# Nanobody variants against a Pasteurellaceae DNA polymerase

The target is a DNA-directed DNA polymerase from Pasteurellaceae, possibly a single domain of it.

Target sequence: MQLLDLLHPDHKLNYNRVIEVVEQSSIFTPFQWIDALLAGKVNRAKRILSGLQAEDIQPVILLRTLQRELLTILELTKPQQQVCIINALPIQQIKSEFDRLKIWQNRRPLFLTAVQRLTYQKLYEIIQELANIERLAKQEFSNNVWEKLADLSVKICS

Starting nanobody, numbered sequentially along the chain: EVQLVESGGGLVQAGGFLRLSCELRGSTFGGYPVAWFRQAPGKEREFVAGMNGDPDYAEFVKGRFTISRDNAKSTVYLQMSSLKPEDTAIYFCARPALYTSTPGAEAFDYWGRGTQVTVSS

This is the structural model for those sequences.
């Protein structure tokens, strides 16, 4: 089962109900996990992830949300990798890319923090790892997905 | 069964004002962004204003439009002032199914049917 299959009309209805329950009954949401990851706050990220697991949040919500965010950041870092020896993007060029990608104004400081740790190559590796976790989730009804998300959280934050 | 219902459009003279409303049914806004887009005939749909915690505005409406949100009523408002004929368009309210860091139209999954705003000179 591909993650996009959960956005089919029948799956969208079930997906929306899961999101509604998380928003109404949980202390934590999937995007709070994403924010902790981007900020490099590993202990908070792991605490949020444990809370989401305890609330039986479907892991596919976390996978798809994280994938979307990482692909956006990958686009942010992409143009500067071709100019010279691989380095972090200069802040002036990052600002120009924020405008091109139309990133929300209040998200930009968090993304600046993230790109100090998350180079293009590291993001590419993390996205490949996320795809492997998705493949395992499709092939098995496995609790290993939560352990792999925790491991990935450490990698993203370090 | 998430539905977005816009209202408040109409005909107004240049320099006038309108207040658009967008009611979300079948879900809550929660921590999700919500945005207004517009589409003039023959043009692509373009971002106007959105709420992602804080308000965010396209440059062409900055200082003239104000977005606000009432979570208890699941309603988003767009207060439009100093309207120009160039603001004539169908205005759409939208929300993503998943959180998104960009207000590009492709990131939004739930769309209202739109409300027509016509500004005469």
């Amino acid at each position: 089962m591909q993650l996009l299959d959960l956005l089919h009309p029948d799956h969208k209805l079930n997906y929306n109900r899961v999101i509604e329950v998380v928003e109404q009954s949980s202390i934590f949401t999937p995007f709070q996990w994403i924010d902790a990851l981007l900020a490099g706050k590993v202990n908070r990220a792991k605490r949020i992830l444990s809370g989401l697991q305890a609330e039986d949040i479907q892991p596919v919500i976390l996978l798809r949300t994280l994938q979307r965010e990482l692909l956006t950041i990958l686009e942010l870092t992409k143009p500067q990798q071709q100019v010279c020896i691989i380095n972090a993007l200069p802040i002036q060029q990052i600002k120009s890319e924020f405008d091109r990608l139309k990133i929300w104004q209040n998200r930009r400081p968090l993304f600046l923090t993230a790109v100090q740790r998350l180079t293009y190559q590291k993001l590419y590796e993390i996205i490949q790892e996320l795809a492997n976790i998705e493949r395992l989730a499709k092939q098995e009804f496995s609790n290993n997905v939560w352990e792999k998300l925790a491991d990935l959280s450490v990698k993203i934050c370090s | 069964e998430v539905q977005l219902v816009e209202s408040g459009g109409g005909l107004v003279q240049a320099g006038g004002f309108l207040r658009l409303s967008c009611e979300l049914r079948g879900s809550t806004f929660g921590g999700y962004p919500v945005a207004w887009f517009r589409q003039a005939p023959g043009k692509e749909r373009e971002f106007v204003a959105g709420m992602n915690g804080d308000p965010d505005y396209a440059e062409f409406v900055k200082g003239r439009f104000t977005i606000s949100r009432d979570n208890a009523k699941s309603t988003v408002y767009l207060q439009m002032s100093s309207l120009k004929p160039e603001d004539t368009a169908i205005y759409f309210c939208a929300r993503p199914a998943l959180y998104t860091s960009t207000p590009g139209a492709e990131a939004f999954d739930y769309w209202g049917r739109g409300t027509q705003v016509t500004v005469s000179s």

All structures here are computer models, and the effects on binding are predicted from them rather than measured.

## CDR2 and CDR3

What happens when the nanobody takes two replacements, Gly53 to Asp and Thr102 to Val? Gly53 in CDR2 grazes target Asn106, while Thr102 in CDR3 hydrogen-bonds to the backbone of target Leu101 and Lys102.

Prediction: Binding is reduced. The variant cannot be placed reliably on the target, so its contacts offer no explanation. Valine lacks threonine's hydrogen-bonding hydroxyl, but either replacement could be responsible. The starting nanobody remains the template, the design on which variants are built and against which they are judged.

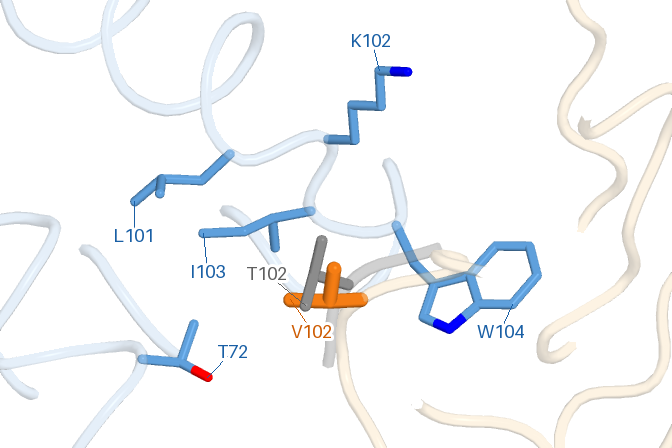
Thr102 to Val near target Leu101, Lys102 and Trp104, with the old side chain gray, the new one orange and target residues blue. Only one of the repeated predictions is pictured each time, with dashes for its possible hydrogen bonds; only those that persist from model to model count as bonds in the text.

What does Ala107 to Arg do in the binder's CDR3? The alanine makes only glancing contact with target Arg68.

Prediction: Binding is greatly improved, and this variant becomes the template. The new arginine rests against target Arg68 despite their like charges. Its reach probably adds enough contact to outweigh the repulsion, and in later models it also hydrogen-bonds to target Thr72.

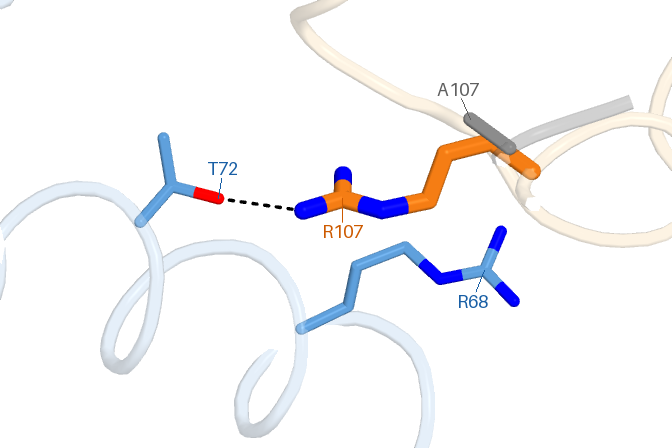
Binder Ala107 to Arg, beside target Arg68 and Thr72.

How does the binder fare with Asp56 to Glu plus Arg95 to Tyr? Asp56 in CDR2 lies against target Trp104 and Gln105 and hydrogen-bonds to the Gln105 backbone. Arg95 in CDR3 has no consistent target contact.

Prediction: The effect is positive, and both replacements are carried forward. Glu56 keeps the aspartate's contacts, Tyr95 gains none, and binder Asp54 stops packing against target Asn106. These contacts do not explain the gain, and neither replacement can be credited alone.

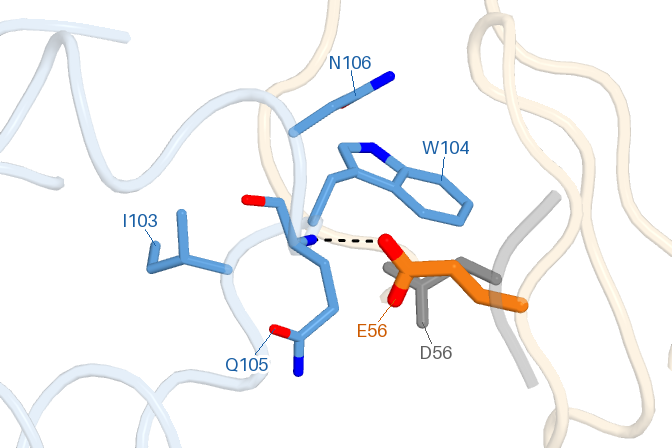
Asp56 to Glu, with target Ile103, Trp104, Gln105 and Asn106.

## CDR3 and neighbouring CDR1

What follows from Tyr99 to Lys? This CDR3 tyrosine sits against target Phe31 and target Arg107.

Prediction: Binding is sharply reduced, so the template keeps Tyr99. Lysine retains only the Phe31 contact. Binder Asp54 loses its hydrogen bond to target Asn106, and binder Leu98 loses its packing against target Arg64 and its backbone bond to Arg68. Removing the ring and bringing a positive charge near the target's arginines may both contribute.

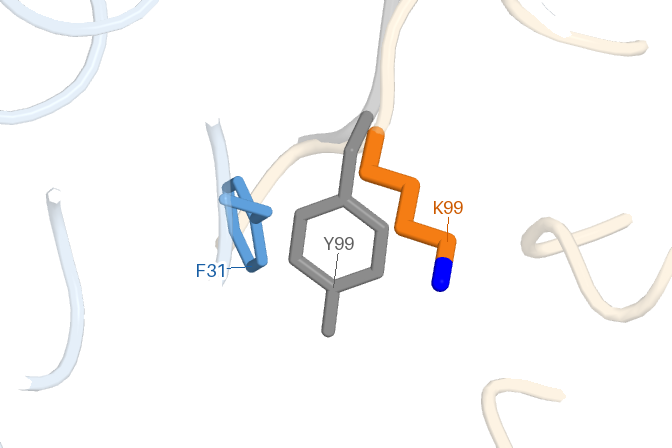
Tyr99 to Lys near target Phe31, with the old binder overlaid on the new pose.

Does Pro96 to Thr make a difference? The proline lies early in the binder's CDR3, without lasting contact with the target.

Prediction: The effect is negative, and Pro96 stays. Threonine brushes target Arg68, while binder Asn52 loses a hydrogen bond to target Asn106. Proline restricts the backbone, so it may help by holding the loop in shape.

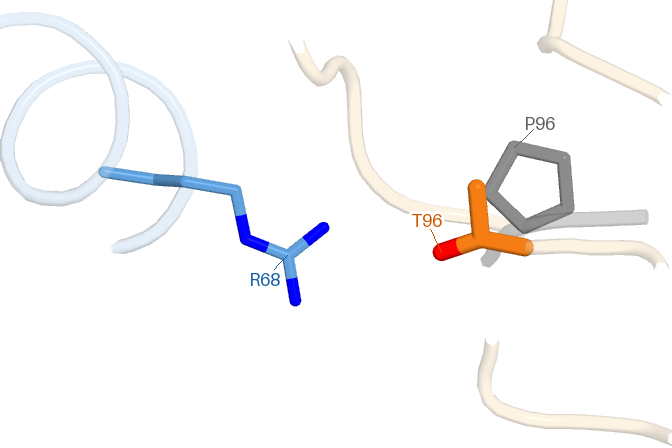
Pro96 to Thr, with target Arg68.

What comes of pairing Gly31 to Asp in CDR1 with Ser101 to Asn in CDR3? Binder Gly31 has no regular target partner. Binder Ser101 hydrogen-bonds to the target's Glu69, Arg107 and Trp104 backbone, and touches its Phe111.

Prediction: The pair reduces binding and is not kept. The binder shifts, with Asp31 meeting target Phe31. Asn101 keeps most of serine's contacts and packs against target Arg107, but loses the backbone bond to Glu69. Hydrogen bonds to target Asn106, Arg68 and Thr72 also disappear. Asparagine may be too large here, although Asp31 could equally be the cause.

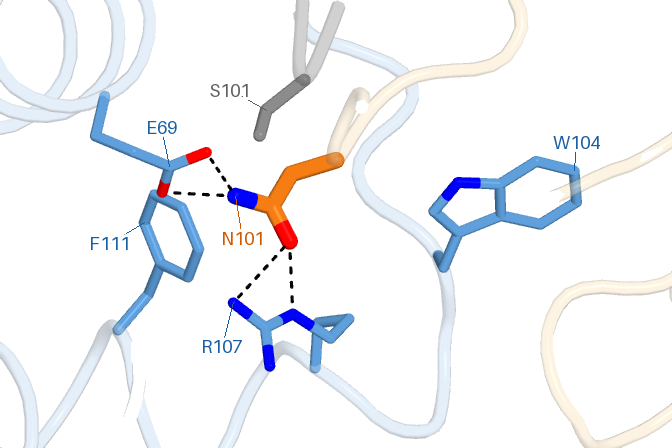
Ser101 to Asn among target Glu69, Trp104, Arg107 and Phe111.

## Around target Trp104 and Phe31

How does Pro103 to Ser affect the binder? This CDR3 proline leans on Lys102 and Trp104 in a target loop.

Prediction: Binding is improved, and Ser103 joins the template. In an adjusted pose, serine still touches Trp104 and bonds to the Lys102 backbone through both its own backbone and its hydroxyl. Binder Ser101 also gains packing against target Arg107. Proline has no backbone NH to donate, so supplying one is a likely source of the gain.

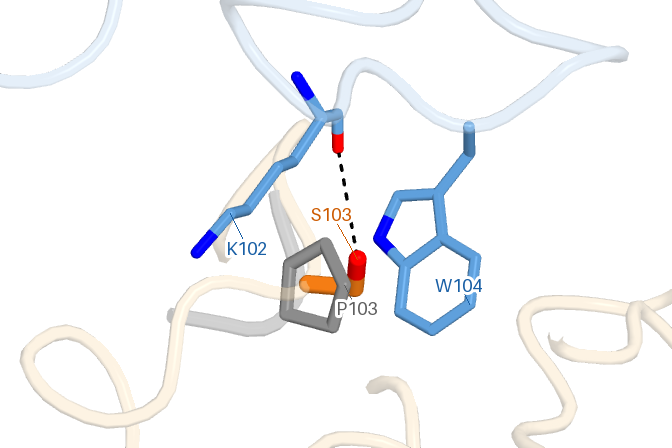
Pro103 to Ser, beside target Lys102 and Trp104.

What if Asn52 to Tyr is combined with Tyr99 to Phe? Asn52 in CDR2 touches target Trp104 and bonds to Asn106 through both backbone and side chain. Binder Tyr99 lies against target Phe31 and Arg107, hydrogen-bonding to the latter.

Prediction: The combined effect is negative, and the template stands. The pose moves, and Tyr52 contacts target Trp104, Asn106 and Arg107, trading the side-chain bond to Asn106 for one to Arg107. Phe99 keeps the ring's packing and adds target Glu69, but lacks the hydroxyl bond. Binder Asp54 and Leu98 lose hydrogen bonds too. Extra packing seems not to repay these losses, though this variant cannot separate the two replacements.

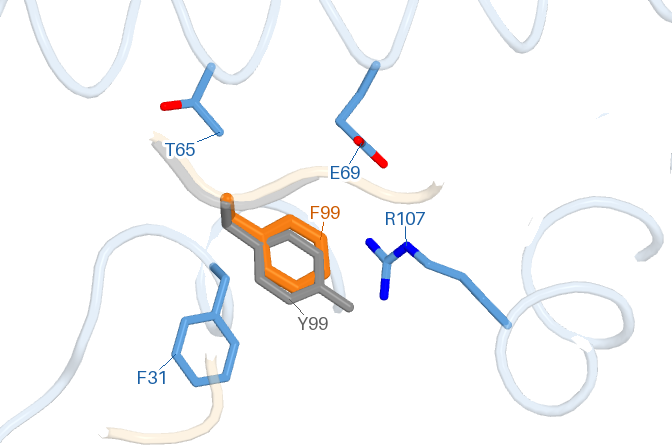
Tyr99 to Phe, with target Phe31, Thr65, Glu69 and Arg107.

What is the effect of Glu56 to Leu in CDR2? The glutamate rests on target Trp104 and Gln105 and hydrogen-bonds to the Gln105 backbone.

Prediction: Binding is reduced, so Glu56 is retained. Leucine touches only Trp104. As the binder shifts, its Leu98 reaches target Ile61 but loses Arg64 and the bond to Arg68, and its Asp54 loses the bond to target Asn106. Position 56 probably needs a hydrogen-bond acceptor, which aspartate and glutamate both provide.

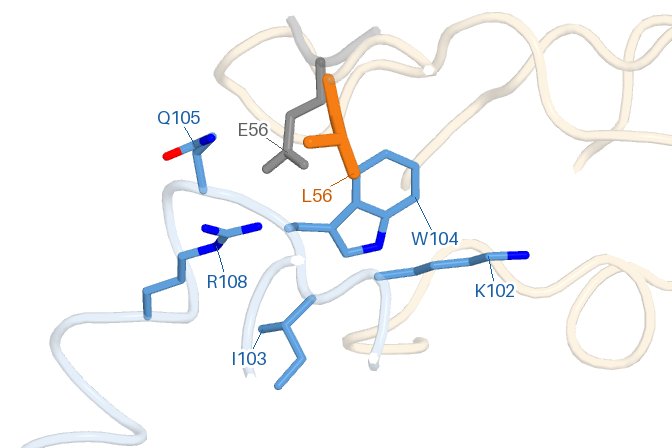
Glu56 to Leu near target Trp104 and Gln105, with the old binder superimposed on the new pose.

How does Tyr99 to Ser compare with the template? The binder's tyrosine spans target Phe31 and Arg107 and hydrogen-bonds to that arginine.

Prediction: The effect is negative, and serine is not adopted. Ser99 contacts only Phe31. In the altered pose, binder Tyr32 leaves target Phe31, while binder Leu98 picks up target Ile61. Serine has a hydroxyl but is apparently too short to engage target Arg107, a contact that lysine also loses.

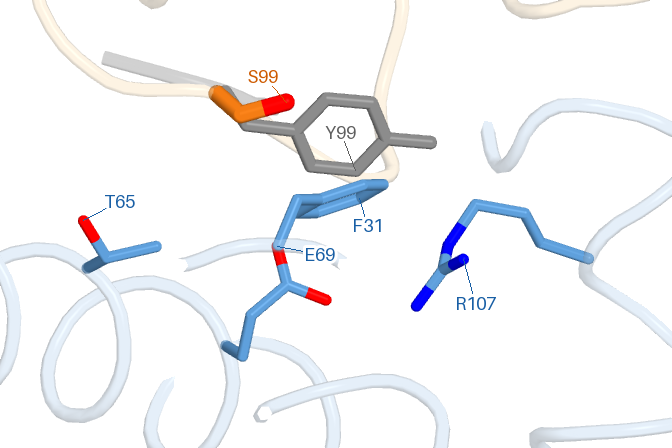
Tyr99 to Ser, with target Phe31, Thr65, Glu69 and Arg107.

What does Ser103 to Tyr change? The binder's serine hydrogen-bonds to the backbone of target Lys102 and touches Trp104.

Prediction: Binding is essentially unchanged, and the template keeps Ser103. With a shift in pose, tyrosine loses the side-chain bond but lies against target Lys102, Ile103 and Trp104, while binder Thr102 loses contact with Ile103. The backbone-to-backbone bond survives, consistent with it mattering more than side-chain size.

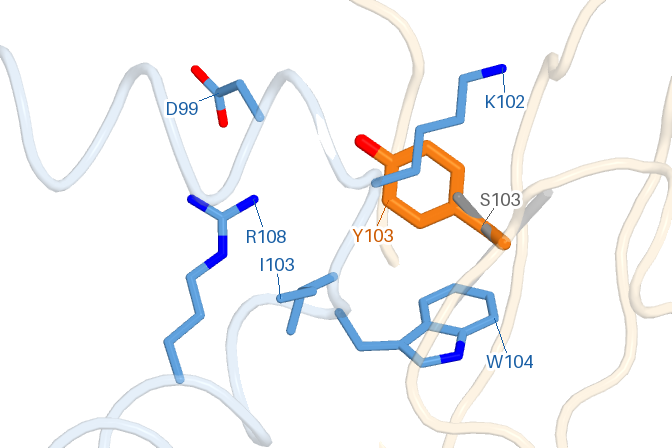
Binder Ser103 to Tyr, near target Lys102, Ile103 and Trp104.

What does Asn52 to Tyr do by itself? The binder's asparagine sits on target Trp104 and bonds to Asn106 through backbone and side chain.

Prediction: This replacement alone reduces binding, so Asn52 remains. Tyrosine packs against target Trp104, Asn106 and Arg107 and keeps the backbone bond. However, the pose changes, and the side chains at binder positions 52 and 54 no longer bond to Asn106, which is the likely cost. The earlier paired variant therefore cannot establish that Phe99 is harmful.

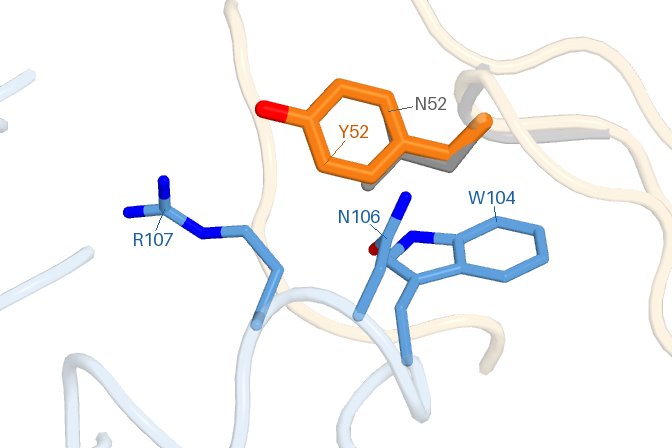
Asn52 to Tyr beside target Trp104, Asn106 and Arg107, with the old binder overlaid on the new pose.

## The flanks of CDR3 and the target's Arg64–Arg68 helix

How does the binder respond to Leu98 to Phe? The leucine lies along target Arg64 and Arg68, and its backbone hydrogen-bonds to Arg68.

Prediction: The effect is about neutral, and Leu98 stays. Phenylalanine touches both arginines and target Ile61 but loses the backbone bond. In the shifted pose, target Arg68 instead bonds to the backbone of binder Arg107, escapes the close like-charge contact with it, and forms a salt bridge with binder Asp109. Gains and losses appear to cancel.

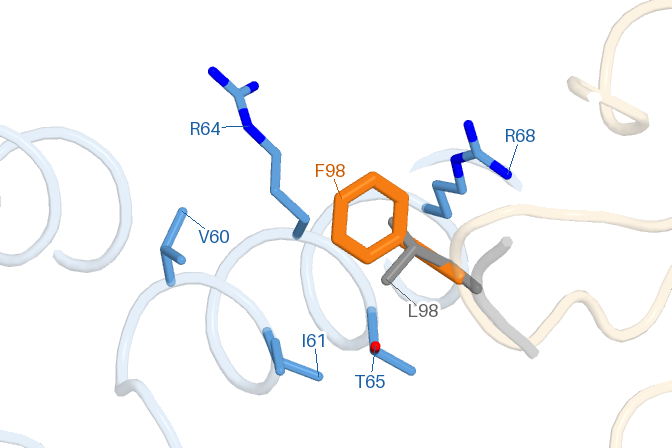
Leu98 to Phe, along target Ile61, Arg64, Thr65 and Arg68.

What results from Tyr95 to Arg together with Ala97 to Glu? The first restores the binder's starting residue, and neither position has a stable target contact.

Prediction: Binding is roughly unchanged, and neither replacement is kept. Neither new side chain engages the target, and binder Thr102 loses its contact with target Ile103. Tyr95 may be dispensable, although Glu97 could be masking an effect.

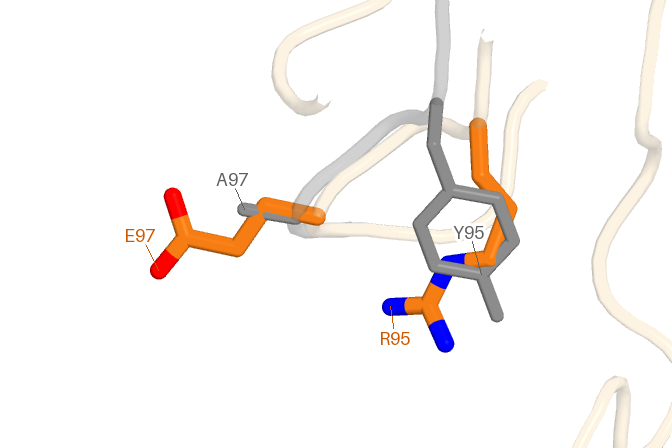
Tyr95 to Arg and Ala97 to Glu, with no target residue near enough to draw.

What happens with Phe108 to Leu? This CDR3 phenylalanine only skims target Trp104.

Prediction: The effect is strongly negative, and Phe108 is retained. Leucine has no persistent target contact, and the binder shifts. Its Asp54, Leu98 and Thr100 lose hydrogen bonds to target Asn106, Arg68 and Trp104, respectively. Such scattered losses suggest that the ring supports the shape of CDR3 from within the nanobody.

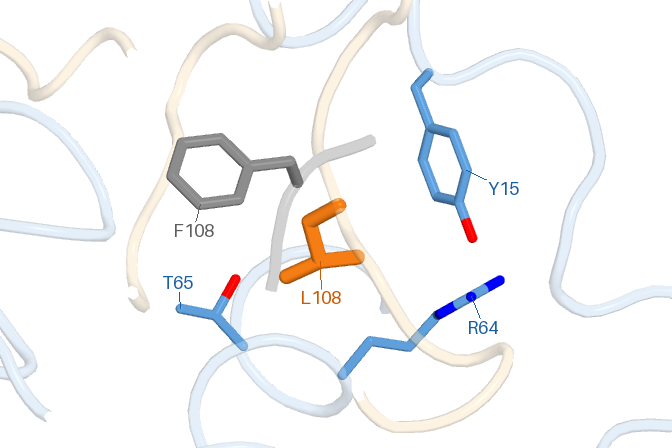
Phe108 to Leu, with target Tyr15, Arg64 and Thr65 and the old binder superimposed on the new pose.

## The whole interface

The best design carries Asp56 to Glu, Arg95 to Tyr, Pro103 to Ser and Ala107 to Arg. Its predicted binding is greatly improved over the start, and its interface is modelled with confidence.

Final sequence: EVQLVESGGGLVQAGGFLRLSCELRGSTFGGYPVAWFRQAPGKEREFVAGMNGDPEYAEFVKGRFTISRDNAKSTVYLQMSSLKPEDTAIYFCAYPALYTSTSGAERFDYWGRGTQVTVSS

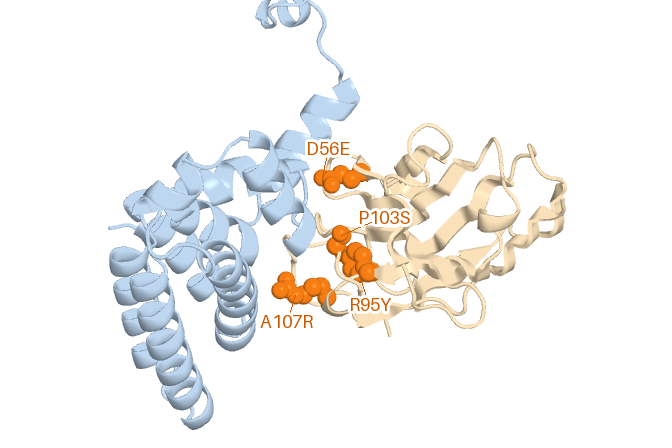
The final complex, with the target pale blue, the binder pale orange and side chains that differ from the start as orange spheres.

What does this target want from a binder?

The predictions favor surrounding target Trp104 with binder Pro33, Phe47, Asn52, Glu56 and Ser103, while the backbone of binder Thr100 and Ser101 hydrogen-bonds to it. In CDR2, they favor compact polar residues at 52 and 54 for target Asn106, and an acceptor at 56 for the target's Gln105 backbone.

In CDR3, they favor tyrosine at 99 to span target Phe31 and Arg107, probably a small polar residue at 101 for target Glu69, a free backbone NH at 103, and arginine at 107 beside target Arg68 and Thr72. Position 98 accepts leucine or phenylalanine, and 103 accepts serine or tyrosine.

The predictions argue against lysine or serine at binder position 99, and against giving up the existing hydrogen bonds at 52 or 56 for bulk or hydrophobicity. They also favor keeping binder Pro96 and especially Phe108, which seem to matter despite hardly meeting the target.